Client: A histidine in a loop of my target, a thioesterase domain-containing protein from Bacillota, touches three side chains of my 79-residue minibinder.

The target is: MDKQRFINKVNTRCEYNKYNHIFATDIEPELAVVEAELRPESMNPLGMAHGGFVYSMCDIAAGVVIAQYADKFVTLSGNLHFMHPGKGKKLRCEARIIKRGRTVNVVDTCVFDDSGAVTAKGTFEIYIME

The starting binder is: MTEEEEDEAVDLLDELQELALANGVSNSELLIGVDNLGEGRFKVQFVSMSKKHFTFVVENVTKEQAIEAAKQVIERVKQ

This is the structural model for those sequences.
């Protein structure tokens, strides 16, 4: 499948992603990039990116990189450590496959703000369903 | 959304993204979301992530109207 066609298909399928303005912008064999605008709806009461929004970006990005190899999968588990407050106008999440298995795949995620600072890091286990 | 409706939405998104790329506007500068409303009608969201941050939404438009809206958004992003 053409790279751009794959990205556009991913960005069309999920209402949750479209509702939150979370979009895939690039892929490579073991990498997916997801970007999102920081809107008032994405903020916590302190005016920083909501932790749940950042988690959603990471989970989505992990799903995108695995979607290149599987049609059906679910997140088995995920963790996220918040390093710095997410500030600025957008966040960028990079999801990298660190272990590819027949059933369970491990994906590292890293989130950057506009300054290039790492705002969050995590690991996701994605379960491939048959 | 049916598989055919999804394919139509992705086809339109492909066209809009190709138009943006042809005008020097990358995936990171303009995020585009397409919903197929059925009967040849779409909802299209444009989110500018470039130097100018804005959201522009057209609802209940034909494919031709969506393309025209994209042209206007692309010019705005490039300014």

Consultant: The structures are modelled, and every verdict on binding is a prediction drawn from them, not a measurement.

Client: Tell me if G33I, in the binder's first strand, compromises binding.

Consultant: Yes, predicted binding is badly compromised. G33 only grazes target F23, and with isoleucine the binder has no reliable placement. There is probably too little room for a branched side chain.

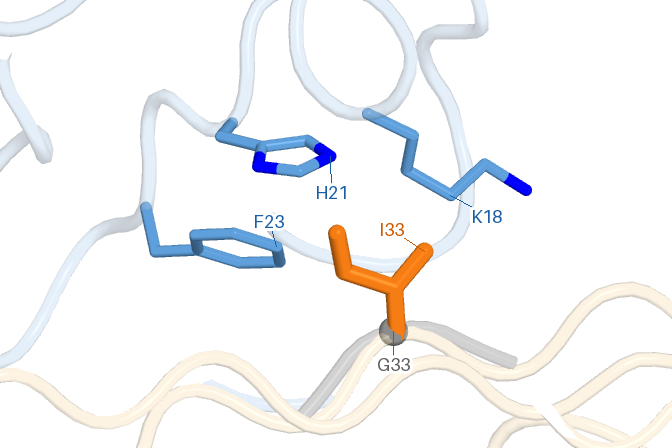
G33I overlaid on the earlier pose near target K18, H21 and F23, with the old side chain gray, the new orange and target residues blue. The close-ups each come from a single predicted structure, whose polar contacts are dashed; the text counts only contacts that most of the models share.

Client: If we introduce H53W, should we expect the binder to improve?

Consultant: No, expect a decline. This loop histidine rests against target K89. Tryptophan keeps that contact and also reaches E37 and K90, so the contacts alone don't explain the loss.

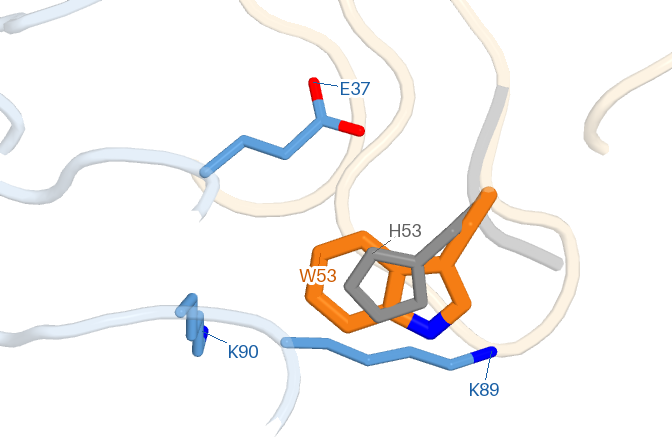
H53W with target E37, K89 and K90.

Client: Is the Q45H candidate worth pursuing?

Consultant: Yes, it is predicted to bind better, and becomes the best design so far. Like glutamine, this second-strand histidine lies against target H21 and hydrogen-bonds to it. Elsewhere, binder L31 gains contact with target T25, and binder V47 with target F23. The ring may seat the sheet more snugly while preserving the bond.

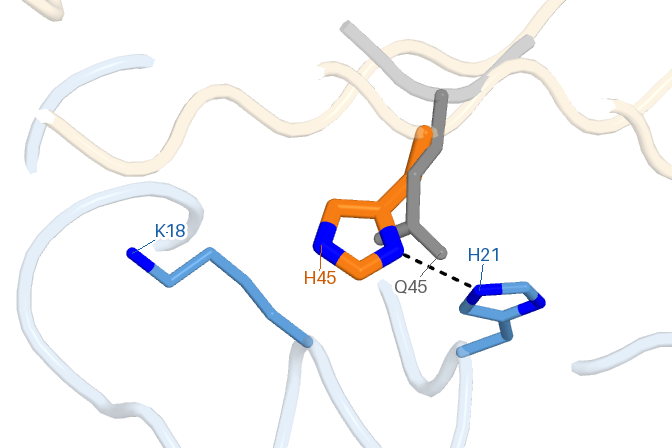
Q45H with target K18 and H21.

Client: With Q45H carried forward, does E6H enhance affinity?

Consultant: No, predicted affinity is diminished. E6, in the first helix, forms a salt bridge with target R13. Histidine touches target K9, T12 and R13, hydrogen-bonding to R13 and the K9 backbone, but that apparently cannot replace a negative charge beside this positive patch.

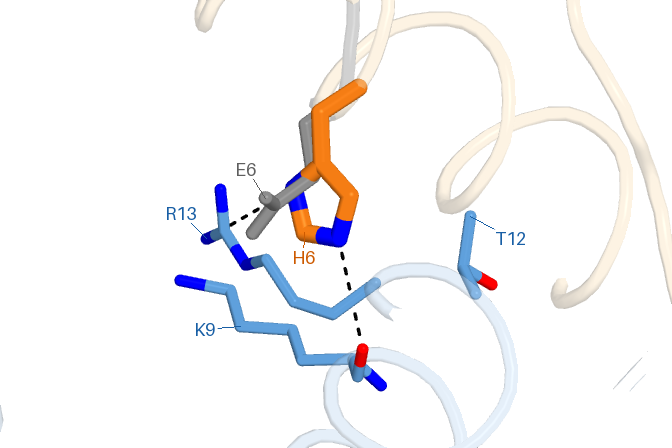
E6H with target K9, T12 and R13.

Client: Describe the predicted consequence of D7Y.

Consultant: Decline. This first-helix aspartate only skims target R5 and K9, and tyrosine skims R5 alone. Those contacts explain little, though longer-range attraction to the two positive residues may be lost.

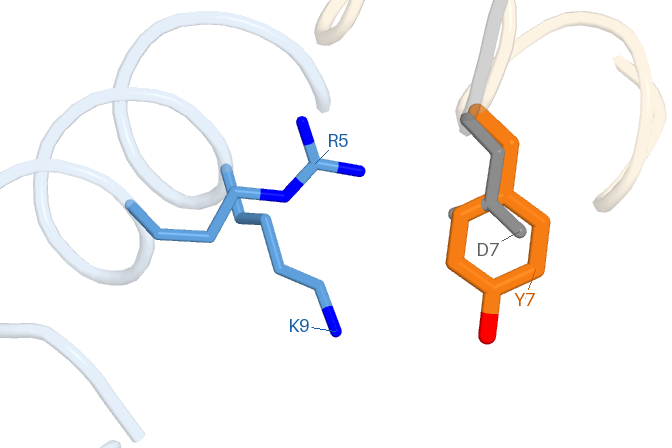
D7Y with target R5 and K9.

Client: Does V10Y hurt binding?

Consultant: Yes, the predicted harm is large. V10 nestles among R5, N8, K9 and T12 of the target, helix against helix. Tyrosine yields no dependable model of the complex, suggesting that its ring overfills this spot.

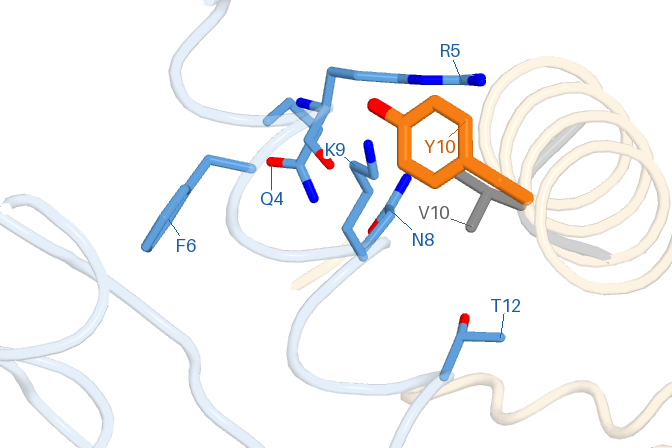
V10Y overlaid on the earlier pose, with target Q4, R5, F6, N8, K9 and T12.

Client: Tell me whether V57N compromises binding.

Consultant: Yes, modelled binding is weaker. At this third-strand position, both side chains hardly reach target H21, so the interface offers no clear reason. Valine generally suits a strand better than asparagine, which could matter.

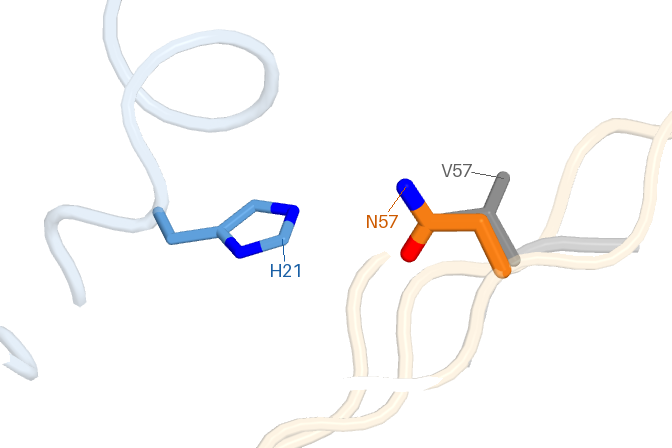
V57N with target H21.

Client: Should we expect an improvement from Q17N?

Consultant: No, expect weaker binding. In the best design so far, Q17 reaches from the first helix to hydrogen-bond with target Q4 and N8. Asparagine keeps only the N8 bond, plausibly because it carries the same amide on a chain one carbon shorter.

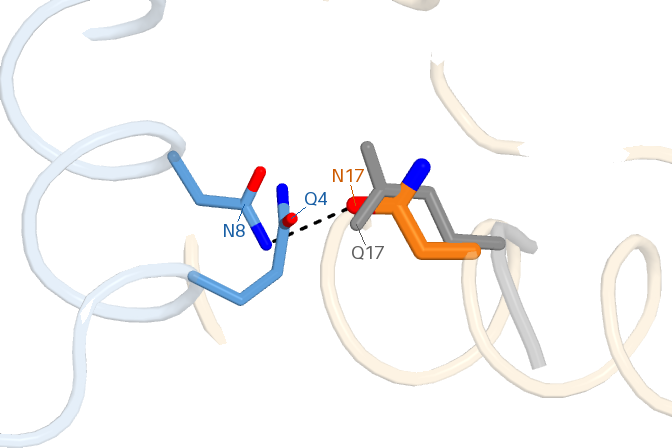
Q17N with target Q4 and N8.

Client: Is V34E worth pursuing for binding?

Consultant: No, it is predicted to bind far worse. V34, in the first strand, hydrogen-bonds through its backbone to target K18. Glutamate could in principle keep that bond, yet no trustworthy arrangement emerges. Perhaps valine's greasy, branched side chain holds the strand in position.

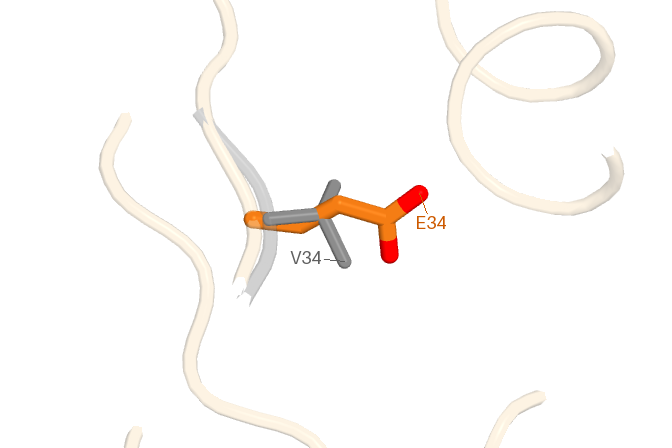
V34E overlaid on the earlier pose, with no target residue close enough to draw.

Client: Does Q17Y show enhanced affinity over the best design so far?

Consultant: No, computed affinity is greatly diminished. Tyrosine leans on target N8 but makes neither of glutamine's hydrogen bonds. Binder E6 gains packing against target R13 while binder L31 loses target T25, hinting that the ring shifts the binder.

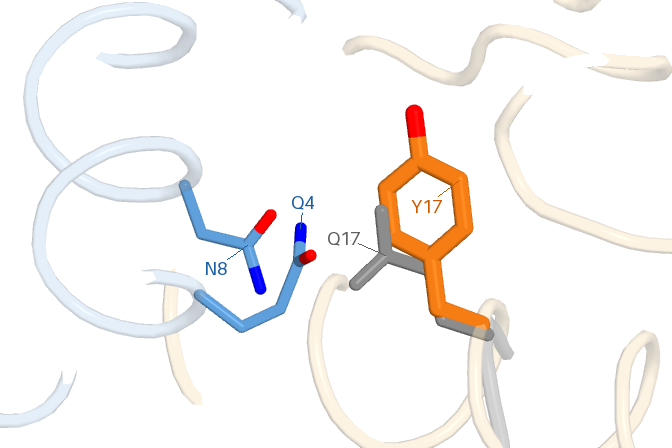
Q17Y with target Q4 and N8.

Client: What is the prediction for H53R?

Consultant: Decline. Arginine retains the contact with target K89 and adds a salt bridge to D114, but brings its positive charge close to target K90. Repulsion may outweigh the gain or, since tryptophan also fares worse, this loop position may simply suit a smaller residue.

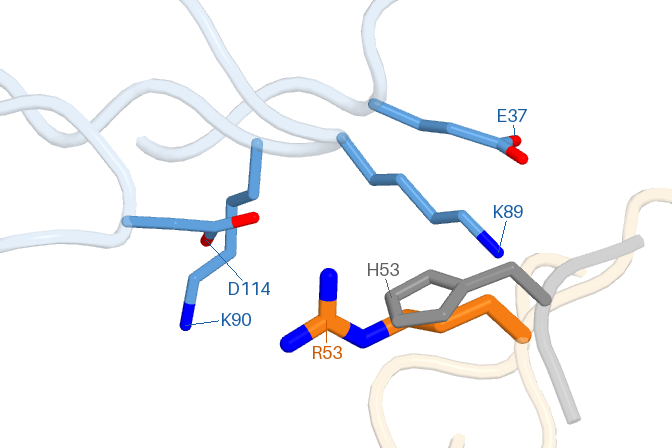
H53R with target E37, K89, K90 and D114.

Client: Does the T55K replacement hurt?

Consultant: Yes, expected binding falls sharply. T55, in the third strand, sits against target H21. Lysine does too, but its charge lands near target R39, and repulsion between them is a likely cause.

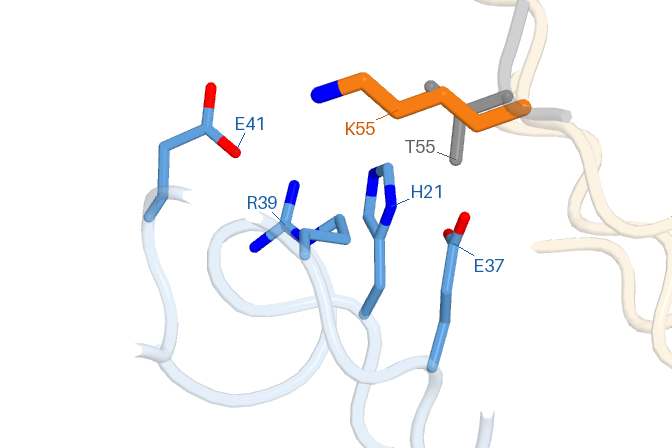
T55K with target H21, E37, R39 and E41.

Client: Tell me if L31F compromises binding.

Consultant: Yes, severely, according to the prediction. L31 gives the first strand a hydrophobic contact with target F23 and T25. With phenylalanine, the binder's placement becomes uncertain. The larger, rigid ring presumably cannot fit where leucine does.

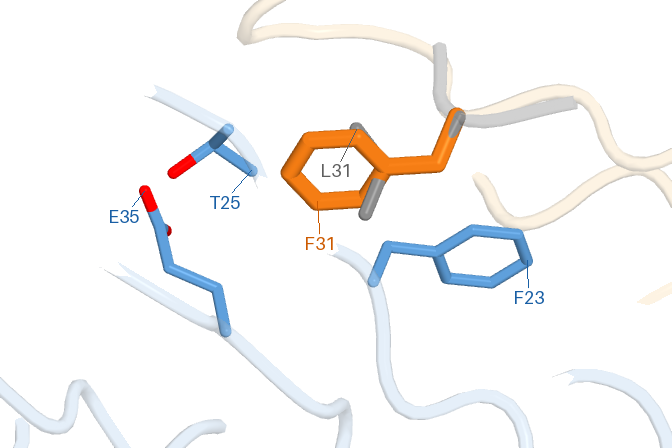
L31F overlaid on the earlier pose, with target F23, T25 and E35.

Client: If we introduce D11L, should the binder improve?

Consultant: No, expect a steep decline. D11, in the first helix, forms a salt bridge with target R5. Leucine scarcely meets that arginine, and binder V10 loses its contact with it too. The bridge may both attract R5 and hold it against the valine.

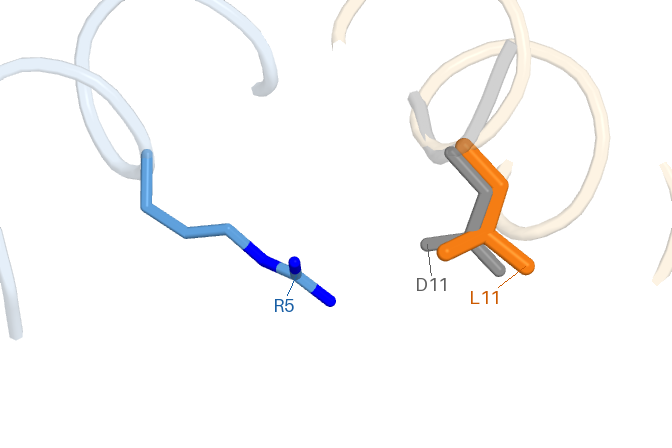
D11L with target R5.

Client: Is the D35S candidate worth pursuing?

Consultant: Yes, its predicted binding is better, making it the best design so far. D35, in the first strand, touches target K18 and forms a salt bridge with it, but sits near the negative target E15. Serine hydrogen-bonds to both. Its neutral hydroxyl probably removes the repulsion while still engaging the lysine.

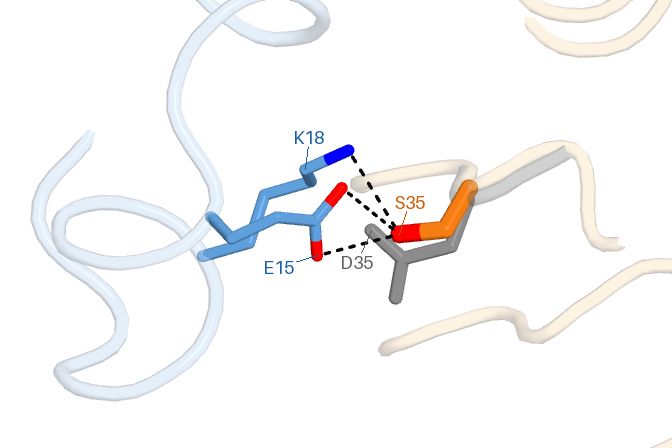
D35S with target E15 and K18.

Client: Does adding Q17M enhance affinity over Q45H/D35S?

Consultant: No, modelled affinity is much diminished. In this design Q17 hydrogen-bonds to target N8, whereas methionine merely brushes Q4 and N8. That bond looks important: asparagine keeps it and suffers less than tyrosine or methionine, which lose it.

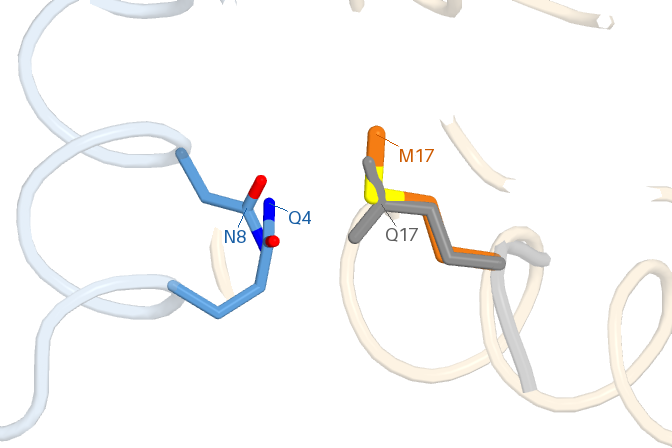
Q17M with target Q4 and N8.

Client: Sum up the binding consequence of V10W.

Consultant: A large predicted decline. Valine's fit among target R5, N8, K9 and T12 gives way to a complex that cannot be modelled with confidence. As with tyrosine, excess bulk is the likely reason.

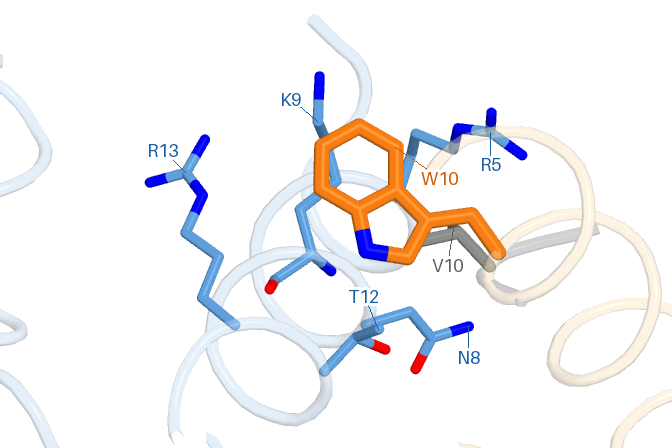
V10W overlaid on the earlier pose, with target R5, N8, K9, T12 and R13.

Client: Which design is best overall?

Consultant: Q45H/D35S, which is predicted to bind far better than the start and has a confidently modelled interface.

Its sequence is: MTEEEEDEAVDLLDELQELALANGVSNSELLIGVSNLGEGRFKVHFVSMSKKHFTFVVENVTKEQAIEAAKQVIERVKQ

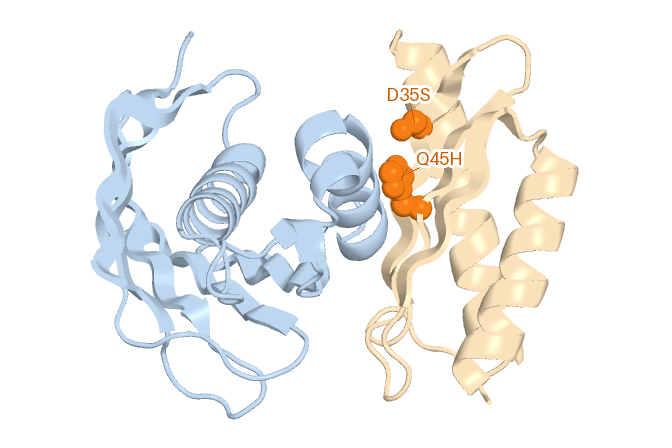
The final complex, with the target pale blue, the binder pale orange and the Q45H/D35S side chains as orange spheres.

Client: So what does this target want from a binder?

Consultant: Along the binder's first helix, the predictions favor acids facing the target's arginines: E6 for R13, and D11 for R5. Binder D14 also pairs with R5, though no candidate tests it. They favor a compact valine at position 10 and glutamine's amide at 17 for target N8.

In the binder's sheet, they favor leucine at 31 against target F23 and T25, glycine at 33, valine at 34 with its backbone bonded to target K18, and a small, neutral hydroxyl at 35 between target E15 and K18. Target H21 is best met by histidine at 45, alongside binder V47 and T55, and target K89 by histidine at 53.

They argue against added bulk at 10, 31, 33 and 53, positive charge near target R39 or K90, removing the acids at 6, 7 and 11, and polar replacements for the strand valines at 34 and 57.